Student: How does a binder grip a site where greasy side chains sit among charges and exposed backbone? The target is the antibiotic biosynthesis monooxygenase from Oceanidesulfovibrio marinus, and the binder is a nanobody, numbered sequentially rather than by an antibody scheme.

Target: MIVWHSLWQRRLVRAAHSHAKEHATRRPLMSNEPVIVLAMLKFKGPIPQSVLDYLPEVVAKTRAEEGCNSYVPHVPMDGEANQIYLHESWRSKEDLDIHLKTPHLQKLVEVAGPHLAADLDVTLWKSAL

Starting nanobody: QVQLVESGGGSVQAGGSLRLSCAASGNTSSIGGYGWFRQGPGKEREGVASINRRSDITYYTDSVKGRFTISQDNAKNTIYLQMNSLKPEDTAMYFCAGTTRKYLIGVHPSSYDYWGRGTQVTVSS

Tutor: It has to cover the nonpolar surface while giving partners to the polar groups it buries. Initially, the binder's CDR2 lies against the target's helical L100, Q106 and V109. CDR3 follows the target loop from D119 to V122, pairing backbones with L120 and V122 and hydrogen bonding to D119. All structures here are computed, so every effect on binding is a prediction, not a measurement.

Student: What does G106L in the binder's CDR3 do?

Tutor: The modelled interaction gets weaker. Glycine only grazes the target's D119, whereas leucine rests against D119 and V109. But the pose shifts, and CDR2 loses contacts with the target's L100, L105 and G113. Despite new contacts elsewhere, the added bulk seems to disturb the fit, so the start remains our reference for comparison.

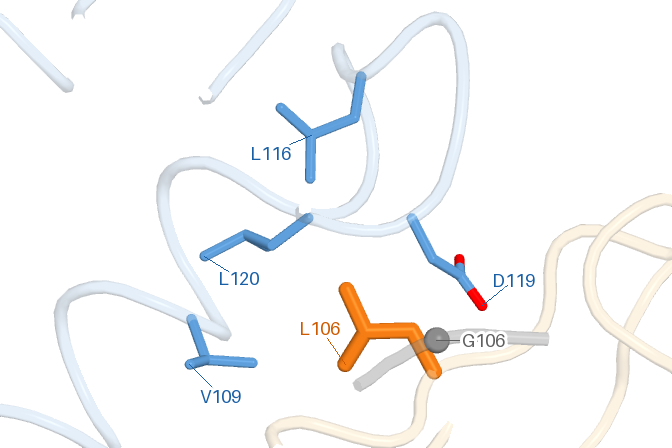
G106L near the target's V109, L116, D119 and L120, with the old side chain gray, the new one orange and target residues blue. These views use one predicted model apiece and draw its polar contacts as dashes; the text counts only contacts that most of the models share.

Student: And Y59G in CDR2 with Y103F in CDR3?

Tutor: The modelled interaction is much weaker, with no reliable pose. Y59 covers the target's V109 and G113, and Y103 covers L100, V122 and L124. Glycine removes a whole ring and phenylalanine only a hydroxyl, so I suspect Y59G, but this pair cannot establish that.

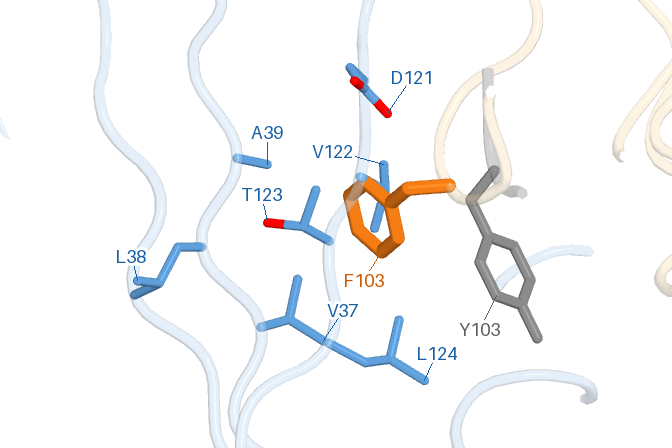
Y103F overlaid on the reference pose, near the target's D121, V122 and L124.

Student: What about V107T with S111A, both in CDR3?

Tutor: They weaken the modelled interaction. Threonine keeps the backbone hydrogen bond from position 107 to the target's D119, while alanine lacks the hydroxyl that S111 offers the same residue. That lost bond is a plausible cause, though the swaps aren't separated.

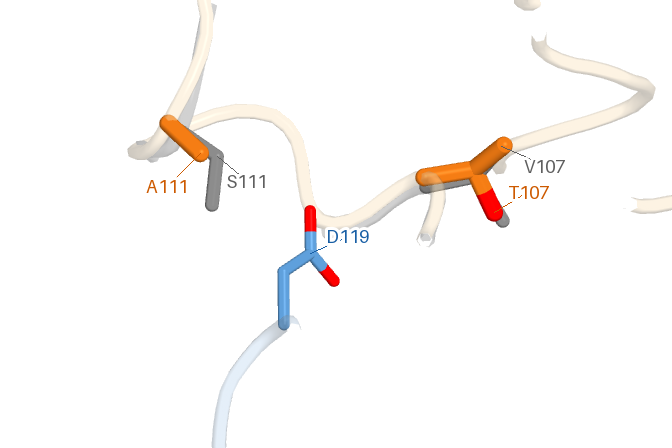
V107T and S111A beside the target's D119.

Student: Suppose the mutant is Y103I alone.

Tutor: The modelled interaction gets stronger, and this becomes the reference. Isoleucine still meets the target's L100, V122 and L124, although the backbone bond to V122 drops out. The pose shifts, costing some CDR2 contacts while the binder's R101 and H108 gain hydrogen bonds to the backbone of the target's L120 and A117. A compact aliphatic side chain may let the loop settle better on this greasy patch.

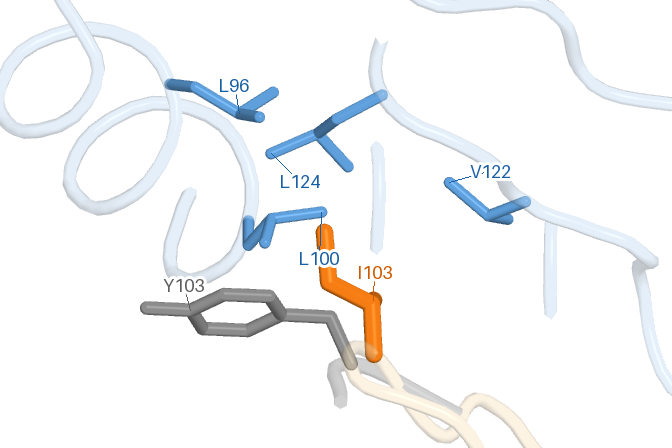
Y103I among the target's L96, L100, V122 and L124, with the old binder overlaid on the new pose.

Student: On that reference, how do Y59W and S111Y fare?

Tutor: Together they make the modelled interaction far weaker, and the binder can't be placed confidently. In the reference, Y59 leans on the target's V109 and S111 bonds to D119. Both replacements are larger, so crowding is possible at either position.

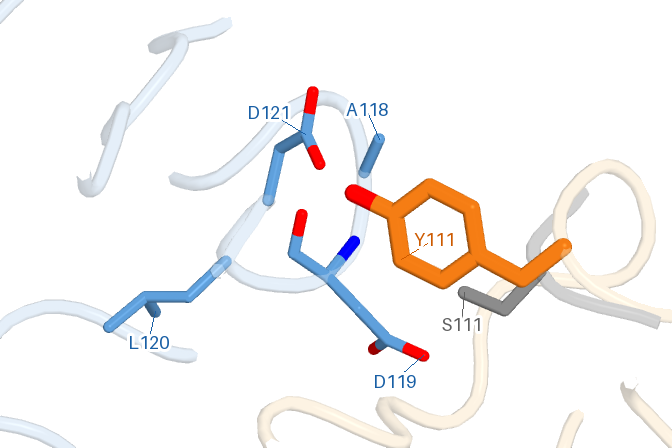
S111Y overlaid on the reference pose, near the target's A118, D119 and D121.

Student: What happens with S55N in CDR2?

Tutor: The modelled interaction is essentially unchanged, so the reference stays. Serine just brushes the target's K101, while asparagine reaches D97 with a hydrogen bond. That bond may only repay the cost of displacing water.

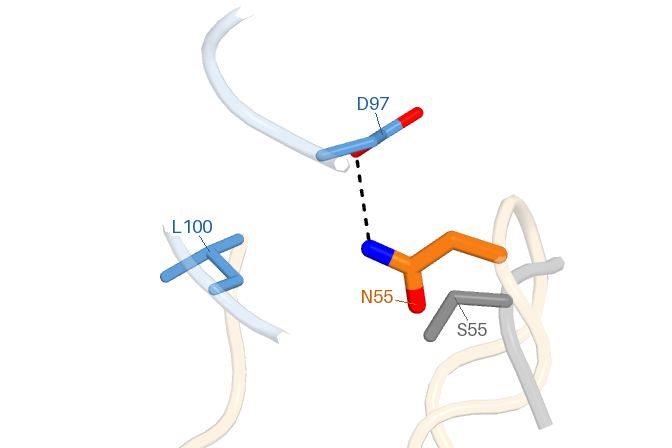
S55N near the target's D97 and L100.

Student: And Y59R?

Tutor: It gives a weaker modelled interaction. Arginine keeps contact with the target's V109 and adds a hydrogen bond to Q106. However, the pose moves: the binder's I57 leaves the target's L100, and I105 leaves V109 and L120. The new contacts apparently don't make up for that nonpolar packing.

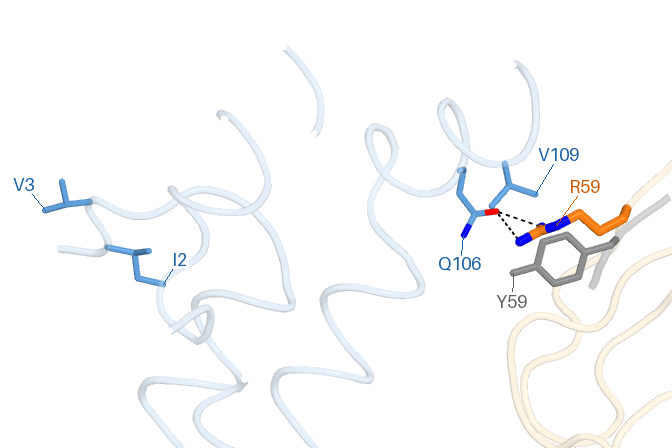
Y59R near the target's Q106 and V109.

Student: What comes of I105T with G106S in CDR3?

Tutor: The modelled interaction weakens sharply, leaving no trustworthy pose. I105 lies against the target's V109 and L120, and G106 skims D119. Threonine would bring a hydroxyl into a greasy contact, and serine could restrict a backbone that glycine leaves free. Either might be responsible.

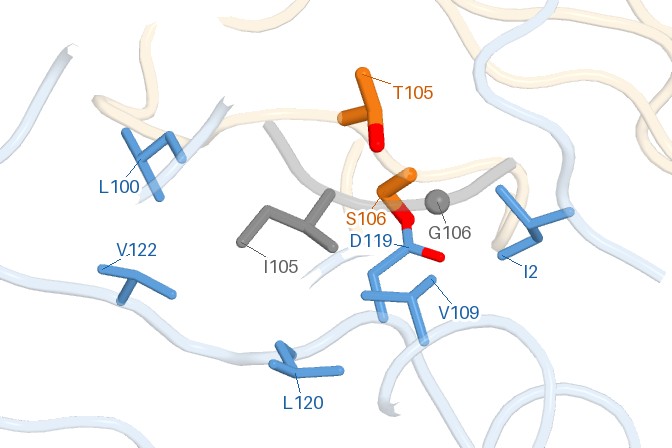
I105T and G106S overlaid on the reference pose, near the target's V109, D119 and L120.

Student: How about H108I, further along CDR3?

Tutor: Here the modelled interaction gets much weaker. Isoleucine touches the target's L116, A118 and D119 and keeps the backbone bond to D119, but it cannot replace histidine's hydrogen bond to the A117 backbone. The binder's S111 also loses its bond to D119. Although other bonds form, I infer that this spot favors a side chain that donates hydrogen bonds.

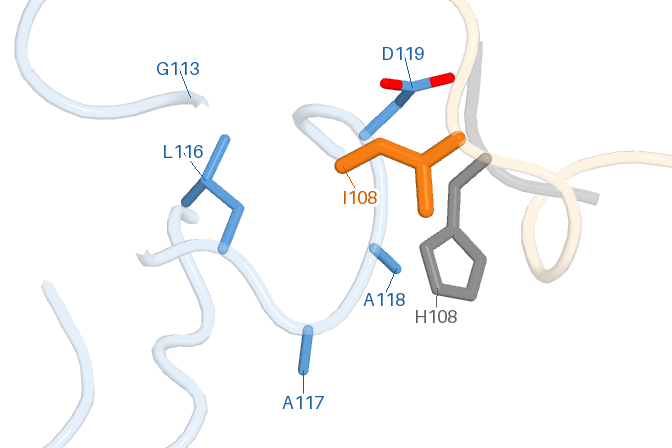
H108I beside the target's L116, A117, A118 and D119.

Student: What does Y59S do?

Tutor: The modelled interaction is far weaker, with no dependable pose. Serine is probably too short to cover the target's V109 as tyrosine does. Yet arginine reaches V109 and also falls short of tyrosine, so shape seems to matter as well as reach.

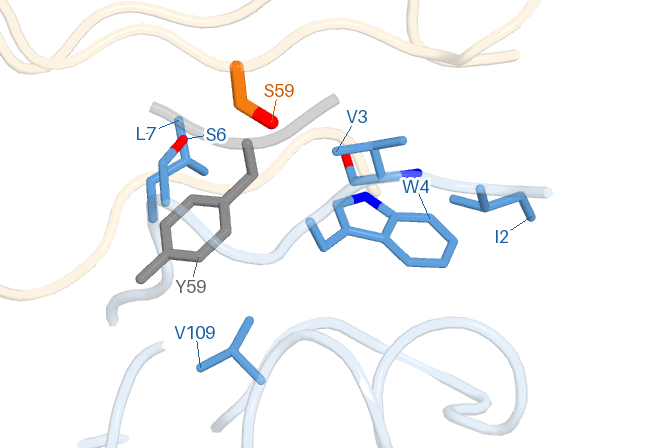
Y59S near the target's V109, I2 and V3.

Student: And I57L in CDR2 with H108R?

Tutor: This pair strengthens the modelled interaction and becomes the reference. Arginine keeps histidine's contacts, adding a hydrogen bond to the target's L116 backbone and a salt bridge to D119. Its positive, donor-rich tip suits carbonyls and an acid. As the pose shifts, residue 57 moves from the target's L100 and K101 to L105, Q106 and V109, and the binder's T58 bonds to Q106, though I103 loses the target's L124. Neither swap can take the credit alone.

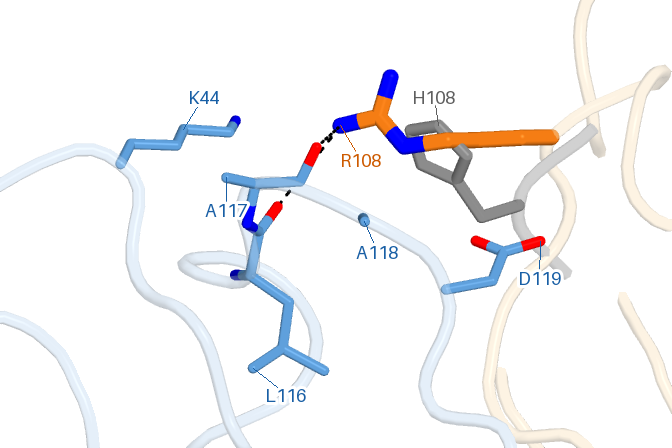
H108R near the target's L116, A117, A118 and D119.

Student: What does S55N do on this reference?

Tutor: Now the modelled interaction gets stronger, and the swap is carried forward. Serine rests against the target's L100 here. Asparagine instead lies against D97 and hydrogen bonds to it, while its backbone bonds to K101. The binder's L57 trades its previous contacts for L100, and I103 regains L124. The same swap was neutral earlier, so its value seems to depend on the surrounding residues and pose.

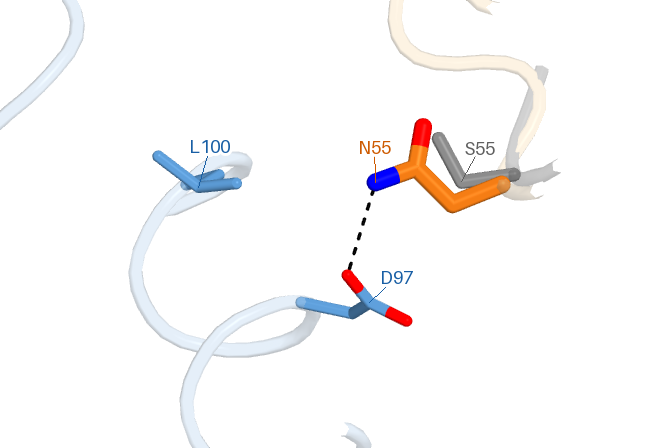
S55N near the target's D97 and L100, with the old binder overlaid on the new pose.

Student: What about G106R with V107D?

Tutor: A much weaker modelled interaction results, and the pose is uncertain. Both positions sit by the target's D119, with V107 bonding to it through the backbone. Aspartate could repel that acid, and arginine could crowd the space glycine leaves, but their effects can't be told apart.

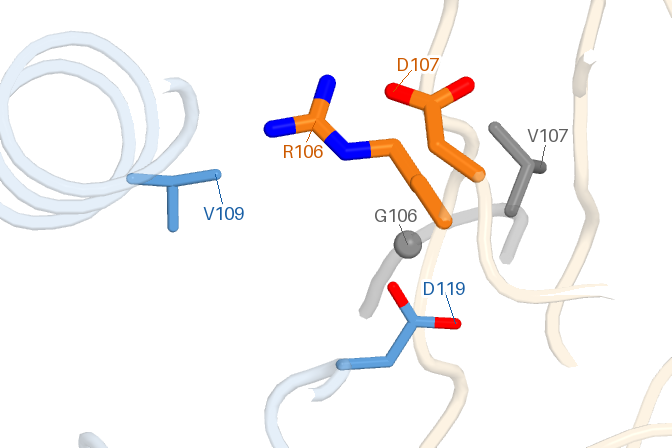
G106R and V107D overlaid on the reference pose, near the target's V109 and D119.

Student: And L104W in CDR3?

Tutor: It greatly weakens the modelled interaction, and no convincing pose emerges. Leucine lies across the target's D119 and D121, between two binder residues that pair with the target's backbone. Tryptophan may be too bulky to preserve that pairing.

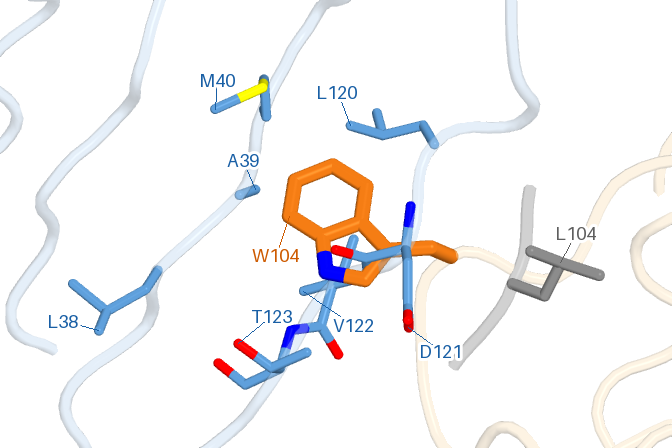
L104W overlaid on the reference pose, near the target's M40, L120 and D121.

Student: How do I103K and R108L fare together?

Tutor: The modelled interaction becomes far weaker, without a reliable placement. Lysine would put charge against the target's L100, V122 and L124, where isoleucine sits. Leucine would forfeit arginine's salt bridge to D119 and hydrogen bond to L116. Both look mismatched, though neither is isolated.

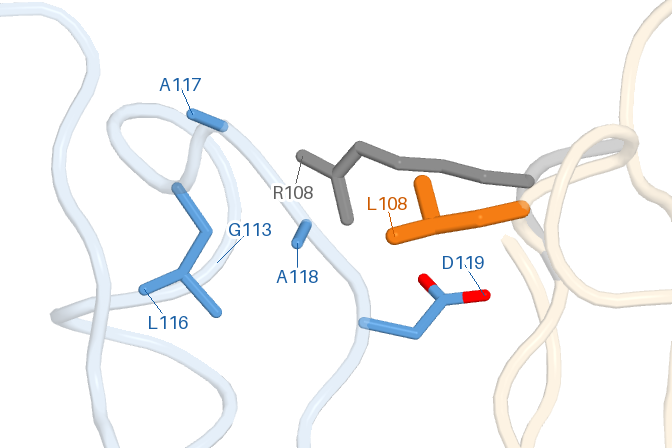
R108L overlaid on the reference pose, near the target's L116, A117, A118 and D119.

Student: What happens with S111E?

Tutor: The modelled interaction gets much weaker, and the pose can't be trusted. Serine sits against the target's D119 and hydrogen bonds to it. Glutamate would replace that small donor with a larger, negative group, so repulsion is a likely explanation.

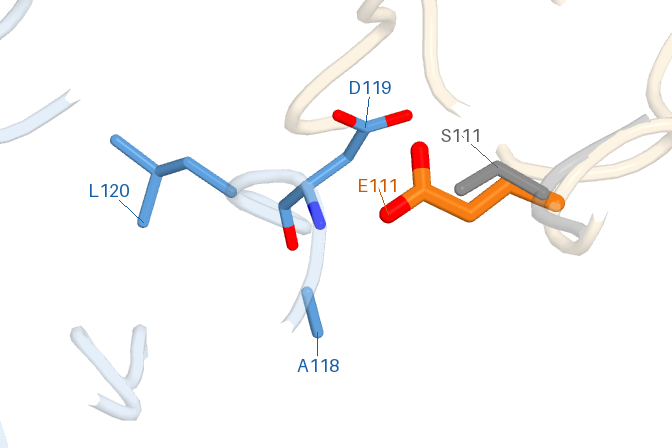
S111E overlaid on the reference pose, near the target's A118, D119 and L120.

Student: And G106P with Y112N in CDR3?

Tutor: They leave the modelled interaction far weaker, with no credible pose. G106 and Y112 make only glancing contact with the target's D119, so contacts explain little. Proline's rigidity or the loss of the tyrosine ring might reshape the loop.

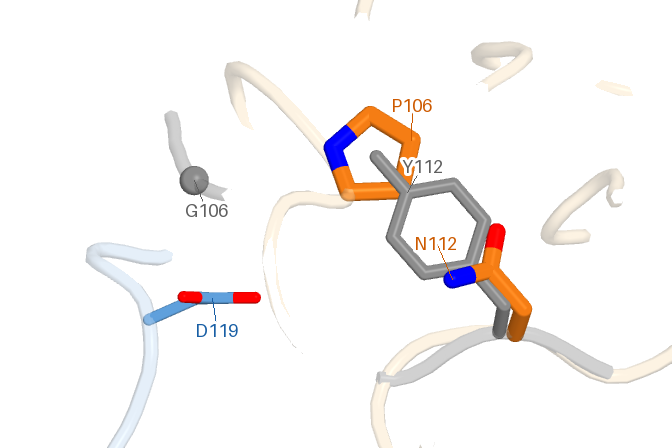
G106P and Y112N overlaid on the reference pose, near the target's D119.

Student: Which design comes out best overall?

Tutor: The one carrying S55N, I57L, Y103I and H108R. Its modelled interaction is much stronger than the start's, and its interface is predicted with confidence.

Final nanobody: QVQLVESGGGSVQAGGSLRLSCAASGNTSSIGGYGWFRQGPGKEREGVASINRRNDLTYYTDSVKGRFTISQDNAKNTIYLQMNSLKPEDTAMYFCAGTTRKILIGVRPSSYDYWGRGTQVTVSS

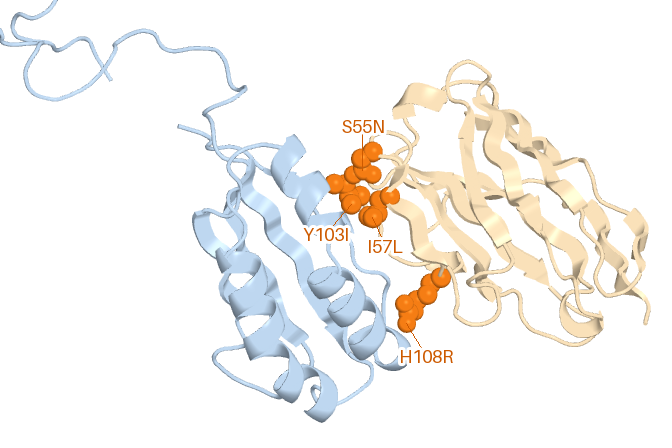
The final complex, with the target pale blue, the binder pale orange and side chains that differ from the start as orange spheres.

Student: So what does this target want from a binder?

Tutor: The predictions favor a CDR3 that pairs with the backbone of the target's L120 and V122 and presents moderate aliphatic side chains. The binder's I103 covers the target's L100, V122 and L124, I105 covers V109 and L120, and L104 spans D119 and D121. Around the target's D119 and the neighboring backbone, they favor donors: arginine at binder position 108, a small serine at 111, and the backbone of 107 and 108.

In CDR2, they favor tyrosine at 59 against the target's V109 and an aliphatic residue at 57 against L100. The binder's R54 forms a salt bridge with the target's D97, and asparagine at 55 helps there once L57 and R108 are present.

They argue against bulk at binder positions 104 and 106, a nonpolar side chain at 108, an acid at 111, and serine or arginine at 59. An added contact appears to help only when the rest of the interface still fits.